Mutations in a nanobody designed against UPF0145 protein MJ1170

The target is UPF0145 protein MJ1170 from Methanocaldococcus.

Target sequence: MILMITSTTDNLEGFKIVKYLGVVIGYGDDPDDALEDLIDVAEDMGANAVIGIRISNELTTEIISDENYAVPELTYYAYGTAVIVEKID

Starting nanobody, numbered sequentially along the chain: EVQLVESGGGLVQTGGSLRLSCTASGSISSMRRMGWYRQVPGTQYELVAGIKSSGTISYEDSVKGRFTISRDNAKNTLYLQMNSLKPEDTGMYYCAGKEKGQFPKSWGQGTQVTVSS

Predicted starting complex, target first:
């Protein structure tokens, strides 16, 4: 289990960025869910931190299978930059 | 893509019980969030019960104490135990889940629950 560091800032006090892995996006039904999703995606990339995090929402449409029934839903998304950081001595 | 298939619906008397099952084509352990939704005639779709990968469970107020959501990863199945059923529980019940980093959710085709008086 990797402890993921998250921040809305571009810097992490006491750490230096040693590798930029890329932009990550997570989705959810509420802000915490979207953030959890973001962290899971970043972990798969080998990150130990995600910086520059922003959370927003958008009204979306869910299509329920076989009925072609469209349901409006508020979807949250979180994005940031997945990085590898090292502690500064 | 994960496919979800519901079963266990049917006709039941008021006060009765049903157990819904939702079987996934892939491992349900890869699903970050799973839940049961329903459309009761004359209402909008609503989340009945949900479970996150963290283990957090939520229920709609009208079903608390009567319905229980659970997962069995070994059987690759999500369950909804429905007890003390009422006519207002009549509706189409859908299983839905969300894979990591994916939008939109995967939905099943639904299973009908009819509660007679």
């Amino acid at each position: 289990m990797i402890l993921m560091i998250t921040s809305t800032t571009d810097n992490l006090e006491g750490f230096k960025i040693v590798k930029y892995l890329g932009v990550v996006i997570g989705y959810g039904d509420d802000p915490d869910d979207a953030l959890e999703d973001l962290i899971d995606v970043a972990e798969d990339m080998g990150a130990n931190a995600v910086i520059g995090i922003r959370i927003s929402n958008e009204l979306t449409t869910e299509i329920i299978s076989d009925e072609n029934y469209a349901v409006p839903e508020l979807t949250y998304y979180a994005y940031g930059t997945a990085v590898i950081v090292e502690k500064i001595d | 893509e994960v496919q979800l298939v519901e079963s266990g619906g049917g006709l039941v008397q008021t006060g009765g019980s049903l157990r819904l099952s939702c079987t996934a084509s892939g491992s349900i352990s890869s699903m970050r969030r799973m839940g049961w939704y329903r459309q009761v005639p004359g209402t909008q779709y609503e989340l009945v019960a949900g479970i996150k990968s963290s283990g957090t469970i939520s229920y709609e107020d009208s079903v608390k104490g009567r319905f229980t959501i659970s997962r069995d990863n070994a059987k690759n199945t999500l369950y909804l135990q429905m007890n003390s059923l009422k006519p207002e529980d009549t509706g189409m019940y859908y299983c839905a889940g969300k894979e990591k980093g994916q939008f939109p959710k995967s939905w099943g085709q639904g299973t009908q629950v009819t509660v007679s008086s």

All structures and binding outcomes here are computed predictions, and none has been tested by experiment.

The first candidate changes K to A at position 100, in CDR3, and is predicted to bind more tightly. Alanine keeps the packing against target D40 and V41 but gives up the salt bridge to target D44. Among other shifts, binder R32 trades target D37 for D44. A small side chain may fit better against this helix than a long, flexible one. The candidate becomes the parent sequence.

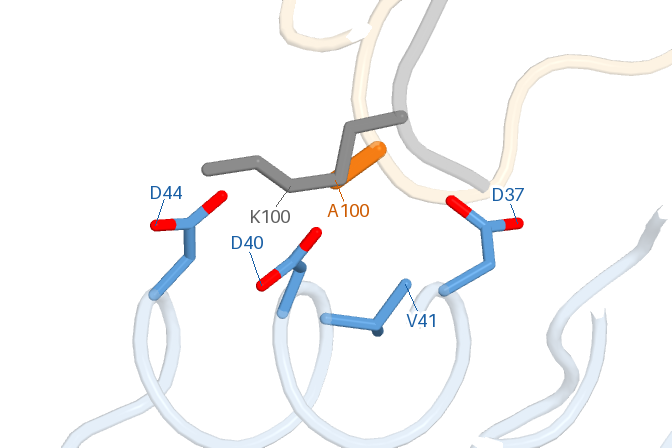
K to A at position 100 beside target D37, D40, V41 and D44, with the old side chain gray, the new one orange and target residues blue. Here and below, any dashes link polar atoms that lie close in one sampled model; the description keeps to bonds found in a majority of the models.

Changing R to K at position 33 in CDR1 together with P to H at position 104 in CDR3 is favored by the calculation. The arginine paired with target D33, E36, D37 and D40, whereas the lysine pairs with D29 and D33, and binder R32 moves over to target D33 and E36. Where proline only rested against target E62, histidine hydrogen-bonds to it and to the backbone of target T61. This candidate cannot apportion the credit, and both mutations enter the parent sequence.

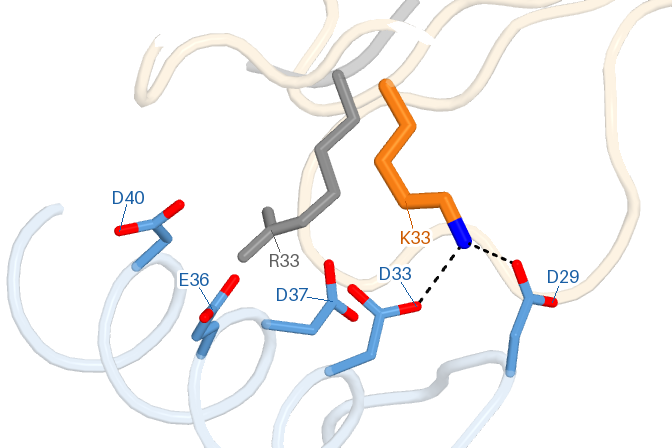
R to K at position 33, with target D29, D33, E36, D37 and D40.

The mutation F to K at position 103, in CDR3, is predicted to be helpful. Phenylalanine lay against target Y27 and T60. Lysine keeps the Y27 contact and adds a salt bridge to target E58, probably because its hydrocarbon stem can pack while its charged tip reaches the acid. K103 joins the parent sequence.

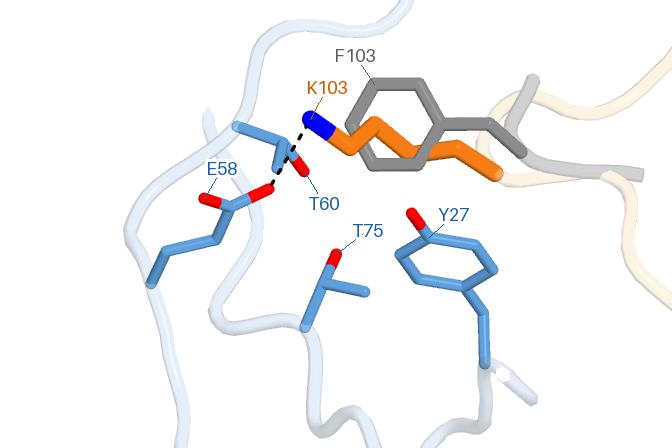
F to K at position 103, with target Y27, E58, T60 and T75.

Changing Q to M at position 102, also in CDR3, is predicted to be harmless but brings no gain. Either side chain only grazes target Y27 and D37, so its polarity probably matters little. The parent sequence keeps Q102.

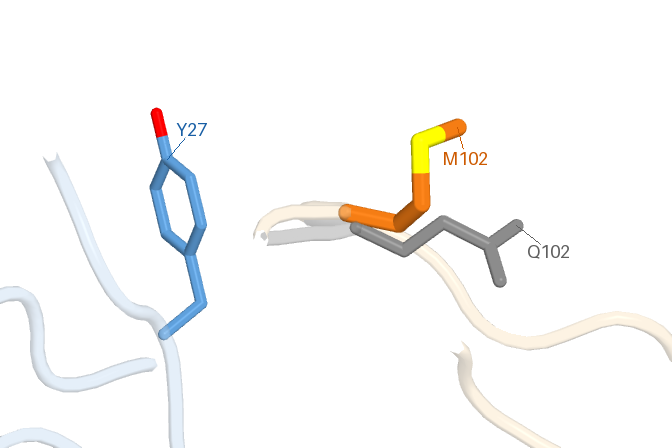
Q to M at position 102, with target Y27.

A candidate combining K to E at position 33 with A to V at position 100 is predicted to bind more weakly. The salt bridges to target D29 and D33 give way to a negative charge close to those same acids, and binder K52 loses target E36. Valine touches target V41 as well as D40. Repulsion is the likelier cause, although the mutations are not separated, and neither is kept.

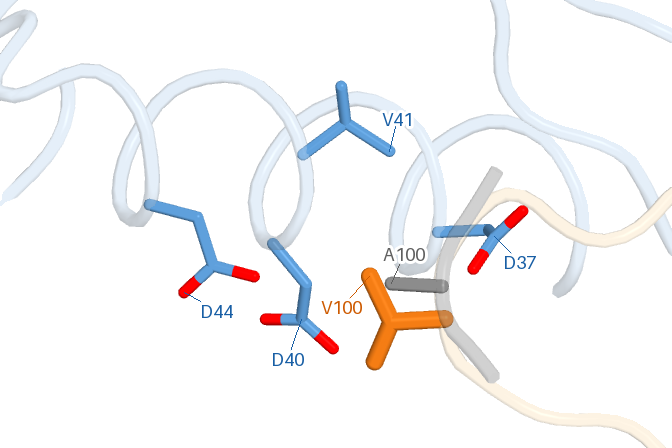
A to V at position 100, with target D37, D40, V41 and D44.

With E to R at position 99, in CDR3, predicted binding is essentially unchanged. Glutamate and arginine alike hardly reach target D37, which suggests that positive charge needs a partner within range to help. The parent sequence stays as it is.

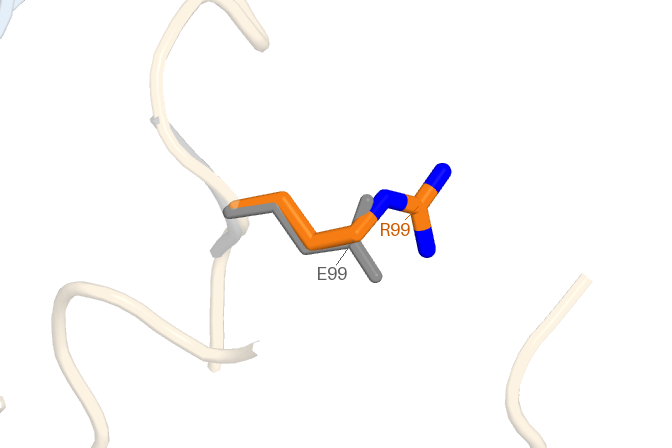
E to R at position 99, with no target residue near enough to be drawn.

The calculation strongly disfavors K to H at position 33 combined with K to H at position 98, in CDR3. H33 loses the salt bridges to target D29 and D33. H98 hydrogen-bonds to target D29, replacing the lysine's salt bridge to D37 and hydrogen bond to the Y27 backbone. Histidine is shorter than lysine and mostly uncharged at neutral pH, which could explain the loss at either site. Both lysines stay.

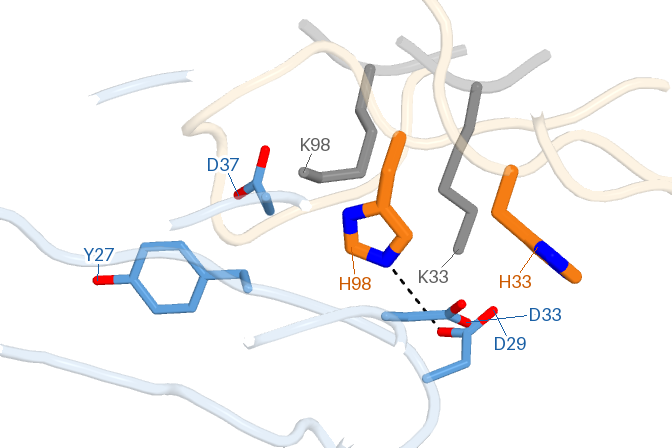
K to H at positions 33 and 98, with target Y27, D29, D33 and D37.

Changing R to K at position 32, in CDR1, is predicted to be harmful. Arginine forms salt bridges with target D33, E36 and D37 and hydrogen-bonds to the D33 backbone, while lysine merely leans on target D40. Charge alone appears insufficient here: the broad guanidinium group can engage neighboring acids together in a way that a single amino group does not. R32 is retained.

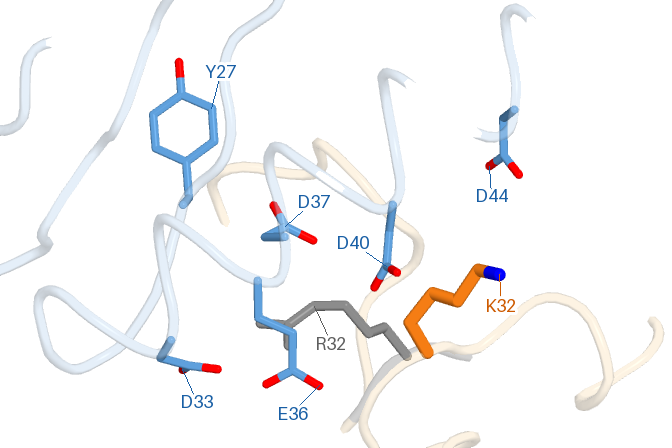
R to K at position 32, with target D33, E36, D37 and D40.

The candidate with H to S at position 104 is predicted to bind more weakly. The hydrogen bonds to target E62 and the T61 backbone disappear, and serine scarcely contacts E62. It is probably too short to reach this strand, and the mutation is dropped.

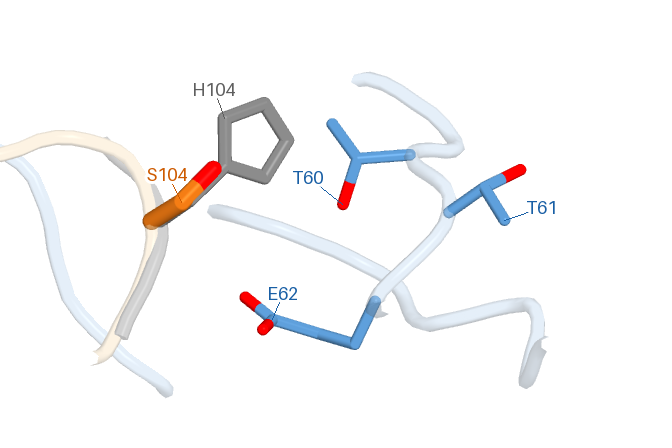
H to S at position 104, with target T60, T61 and E62.

The mutation K to L at position 33 is disfavored by the calculation. Leucine only brushes target D29 and D33, with which lysine formed salt bridges, and binder A100 loses its contact with target D40. A nonpolar side chain presumably has little to offer these acids, so K33 remains.

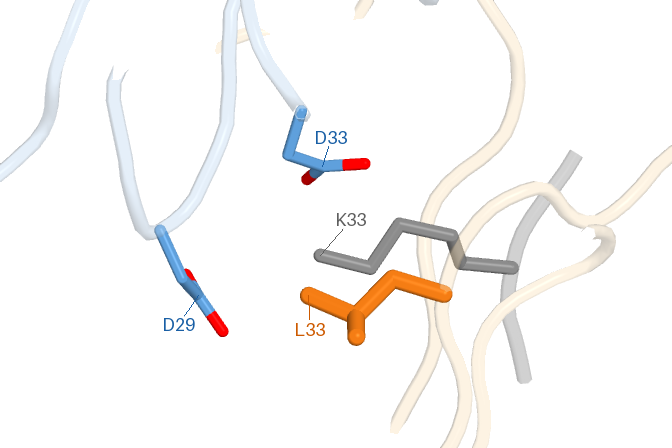
K to L at position 33, with target D29 and D33.

Changing A to R at position 100 is predicted to weaken binding. Arginine keeps the contact with target D40 and adds a salt bridge to D44, while binder R32 gains contacts and binder K33 stops packing against target D33. These contacts do not readily explain the loss. As with the original lysine, a long basic side chain here may cost more than its salt bridge returns. The parent sequence keeps A100.

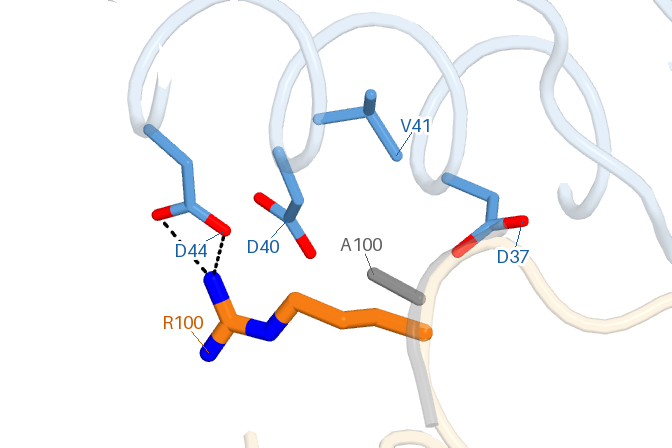
A to R at position 100, with target D37, D40, V41 and D44.

A candidate pairing K to I at position 52 in CDR2 with K to D at position 105 in CDR3 is predicted to bind much more weakly. I52 loses the salt bridges to target D33 and E36 and finds no lasting contact. D105 loses those to target D29 and E73 and sits near the like charge of target E62, to which binder H104 no longer hydrogen-bonds. Either mutation could be responsible, and both are discarded.

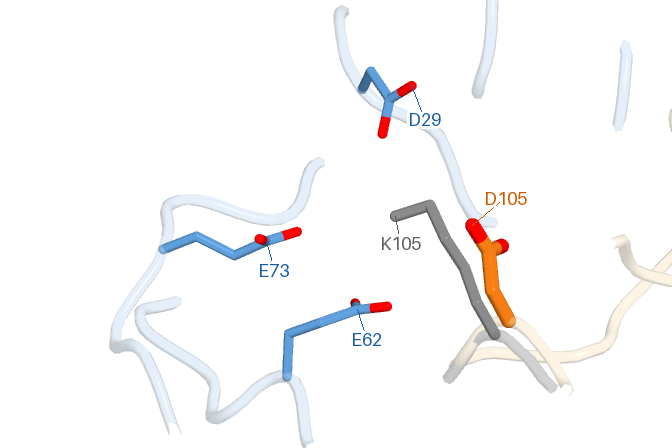
K to D at position 105, with target D29, E62 and E73.

Combining R to E at position 32 with H to Y at position 104 is predicted to be very harmful. E32 replaces the arginine's salt bridges with negative charge beside target E36, D37 and D40. Y104 packs against target T61 without the histidine's hydrogen bonds. New hydrogen bonds from binder Y37 to target D29 and binder S54 to target E36 do not compensate. Charge reversal is a plausible cause, but its share is not isolated. The parent sequence is unchanged.

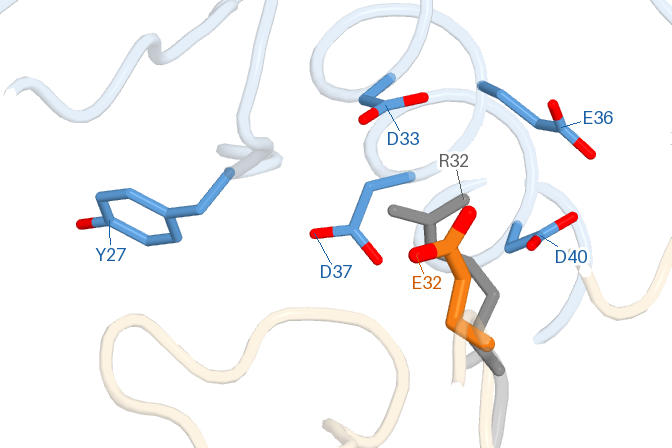
R to E at position 32, with target D33, E36, D37 and D40.

The calculation is indifferent to H to F at position 104. Phenylalanine gives up the hydrogen bonds to target T61 and E62 but packs against E62, and binder K105 gains a salt bridge to that residue. The new contacts may offset the lost ones. Without a gain, H104 stays.

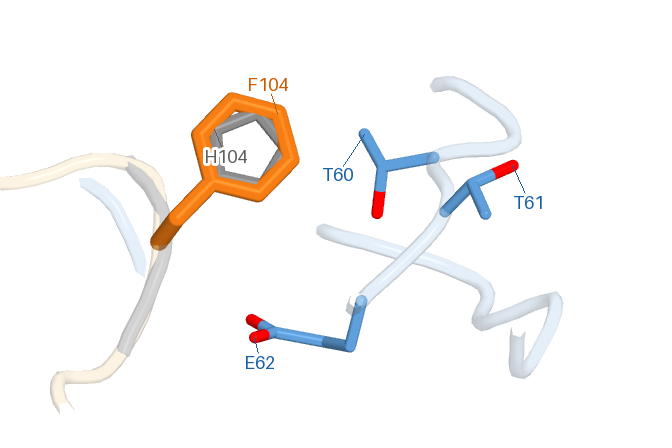
H to F at position 104, with target T60, T61 and E62.

Changing H to L at position 104 is predicted to be harmless. Leucine also replaces the hydrogen bonds with packing against target E62, and binder K105 again pairs with that acid. Set beside serine, this suggests that the position needs enough bulk to reach the strand, with or without a ring or polar group. The parent sequence again keeps H104.

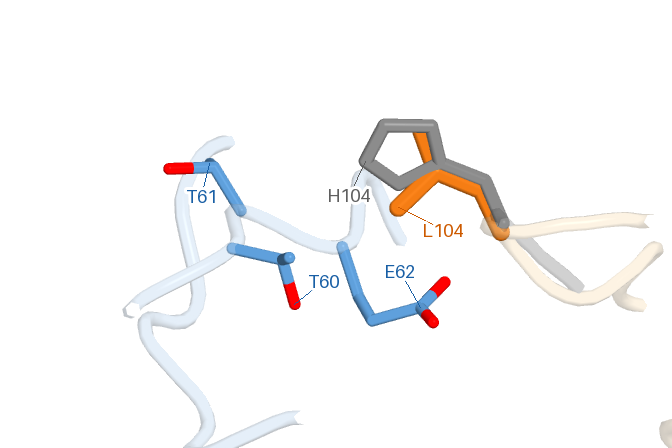
H to L at position 104, with target T60, T61 and E62.

The mutation K to D at position 103 is predicted to be harmful. Aspartate still touches target Y27, but the salt bridge to target E58 is lost, as are the hydrogen bonds from neighboring binder H104. A short acidic side chain seems poorly matched to this acidic strand, and K103 is retained.

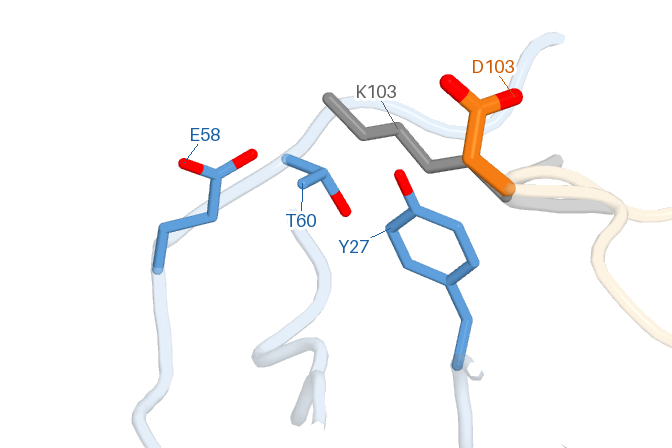
K to D at position 103, with target Y27, E58 and T60.

Reverting K to R at position 33 is disfavored by the calculation. Arginine leaves target D29 and pairs with D33, D37 and D40, while binder R32 loses target D33 and E36 and turns to D40. Adjacent arginines may compete for the same acids, whereas lysine lets the positions divide them. This candidate isolates a predicted benefit of K33, which is kept.

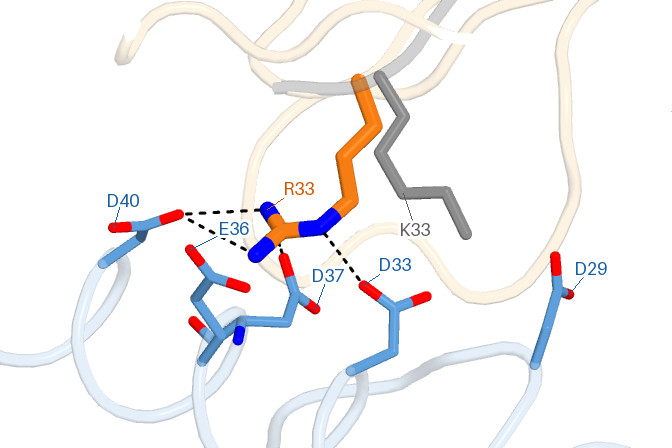
K to R at position 33, with target D29, D33, E36, D37 and D40.

The best design overall is the third candidate, which carries K33, A100, K103 and H104. It is predicted to bind much more tightly than the starting nanobody, with a confidently modelled interface.

Final sequence: EVQLVESGGGLVQTGGSLRLSCTASGSISSMRKMGWYRQVPGTQYELVAGIKSSGTISYEDSVKGRFTISRDNAKNTLYLQMNSLKPEDTGMYYCAGKEAGQKHKSWGQGTQVTVSS

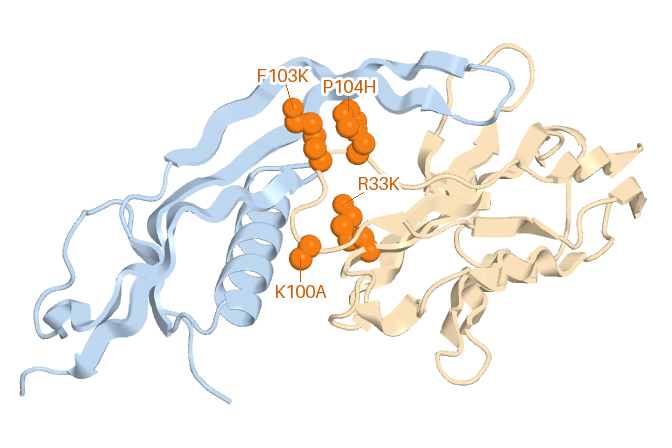
The final complex, with the target pale blue, the binder pale orange and side chains that differ from the start as orange spheres.

Against this acidic target, the predictions favor precisely placed positive charge. Binder position 32 needs arginine for the target helix bearing D33, E36 and D37, position 33 lysine for target D29 and D33, and position 103 lysine for target Y27 and E58. Binder K52, K98 and K105 also form salt bridges and appear worth keeping, although each was mutated only alongside another position. Position 100 does best with a small alanine against target D40, and position 104 accepts histidine, phenylalanine or leucine against target E62. Binder framework residues Q39, Y45, Y94 and W107, never varied, cover target E62, I64, S65, Y69 and V71.

The predictions argue against acidic or neutral replacements for the contacting basic residues, exchanging arginine and lysine at positions 32 or 33, a long basic side chain at 100, and serine at 104. The mutations tried at positions 99 and 102, which hardly reach the target, offer no predicted gain.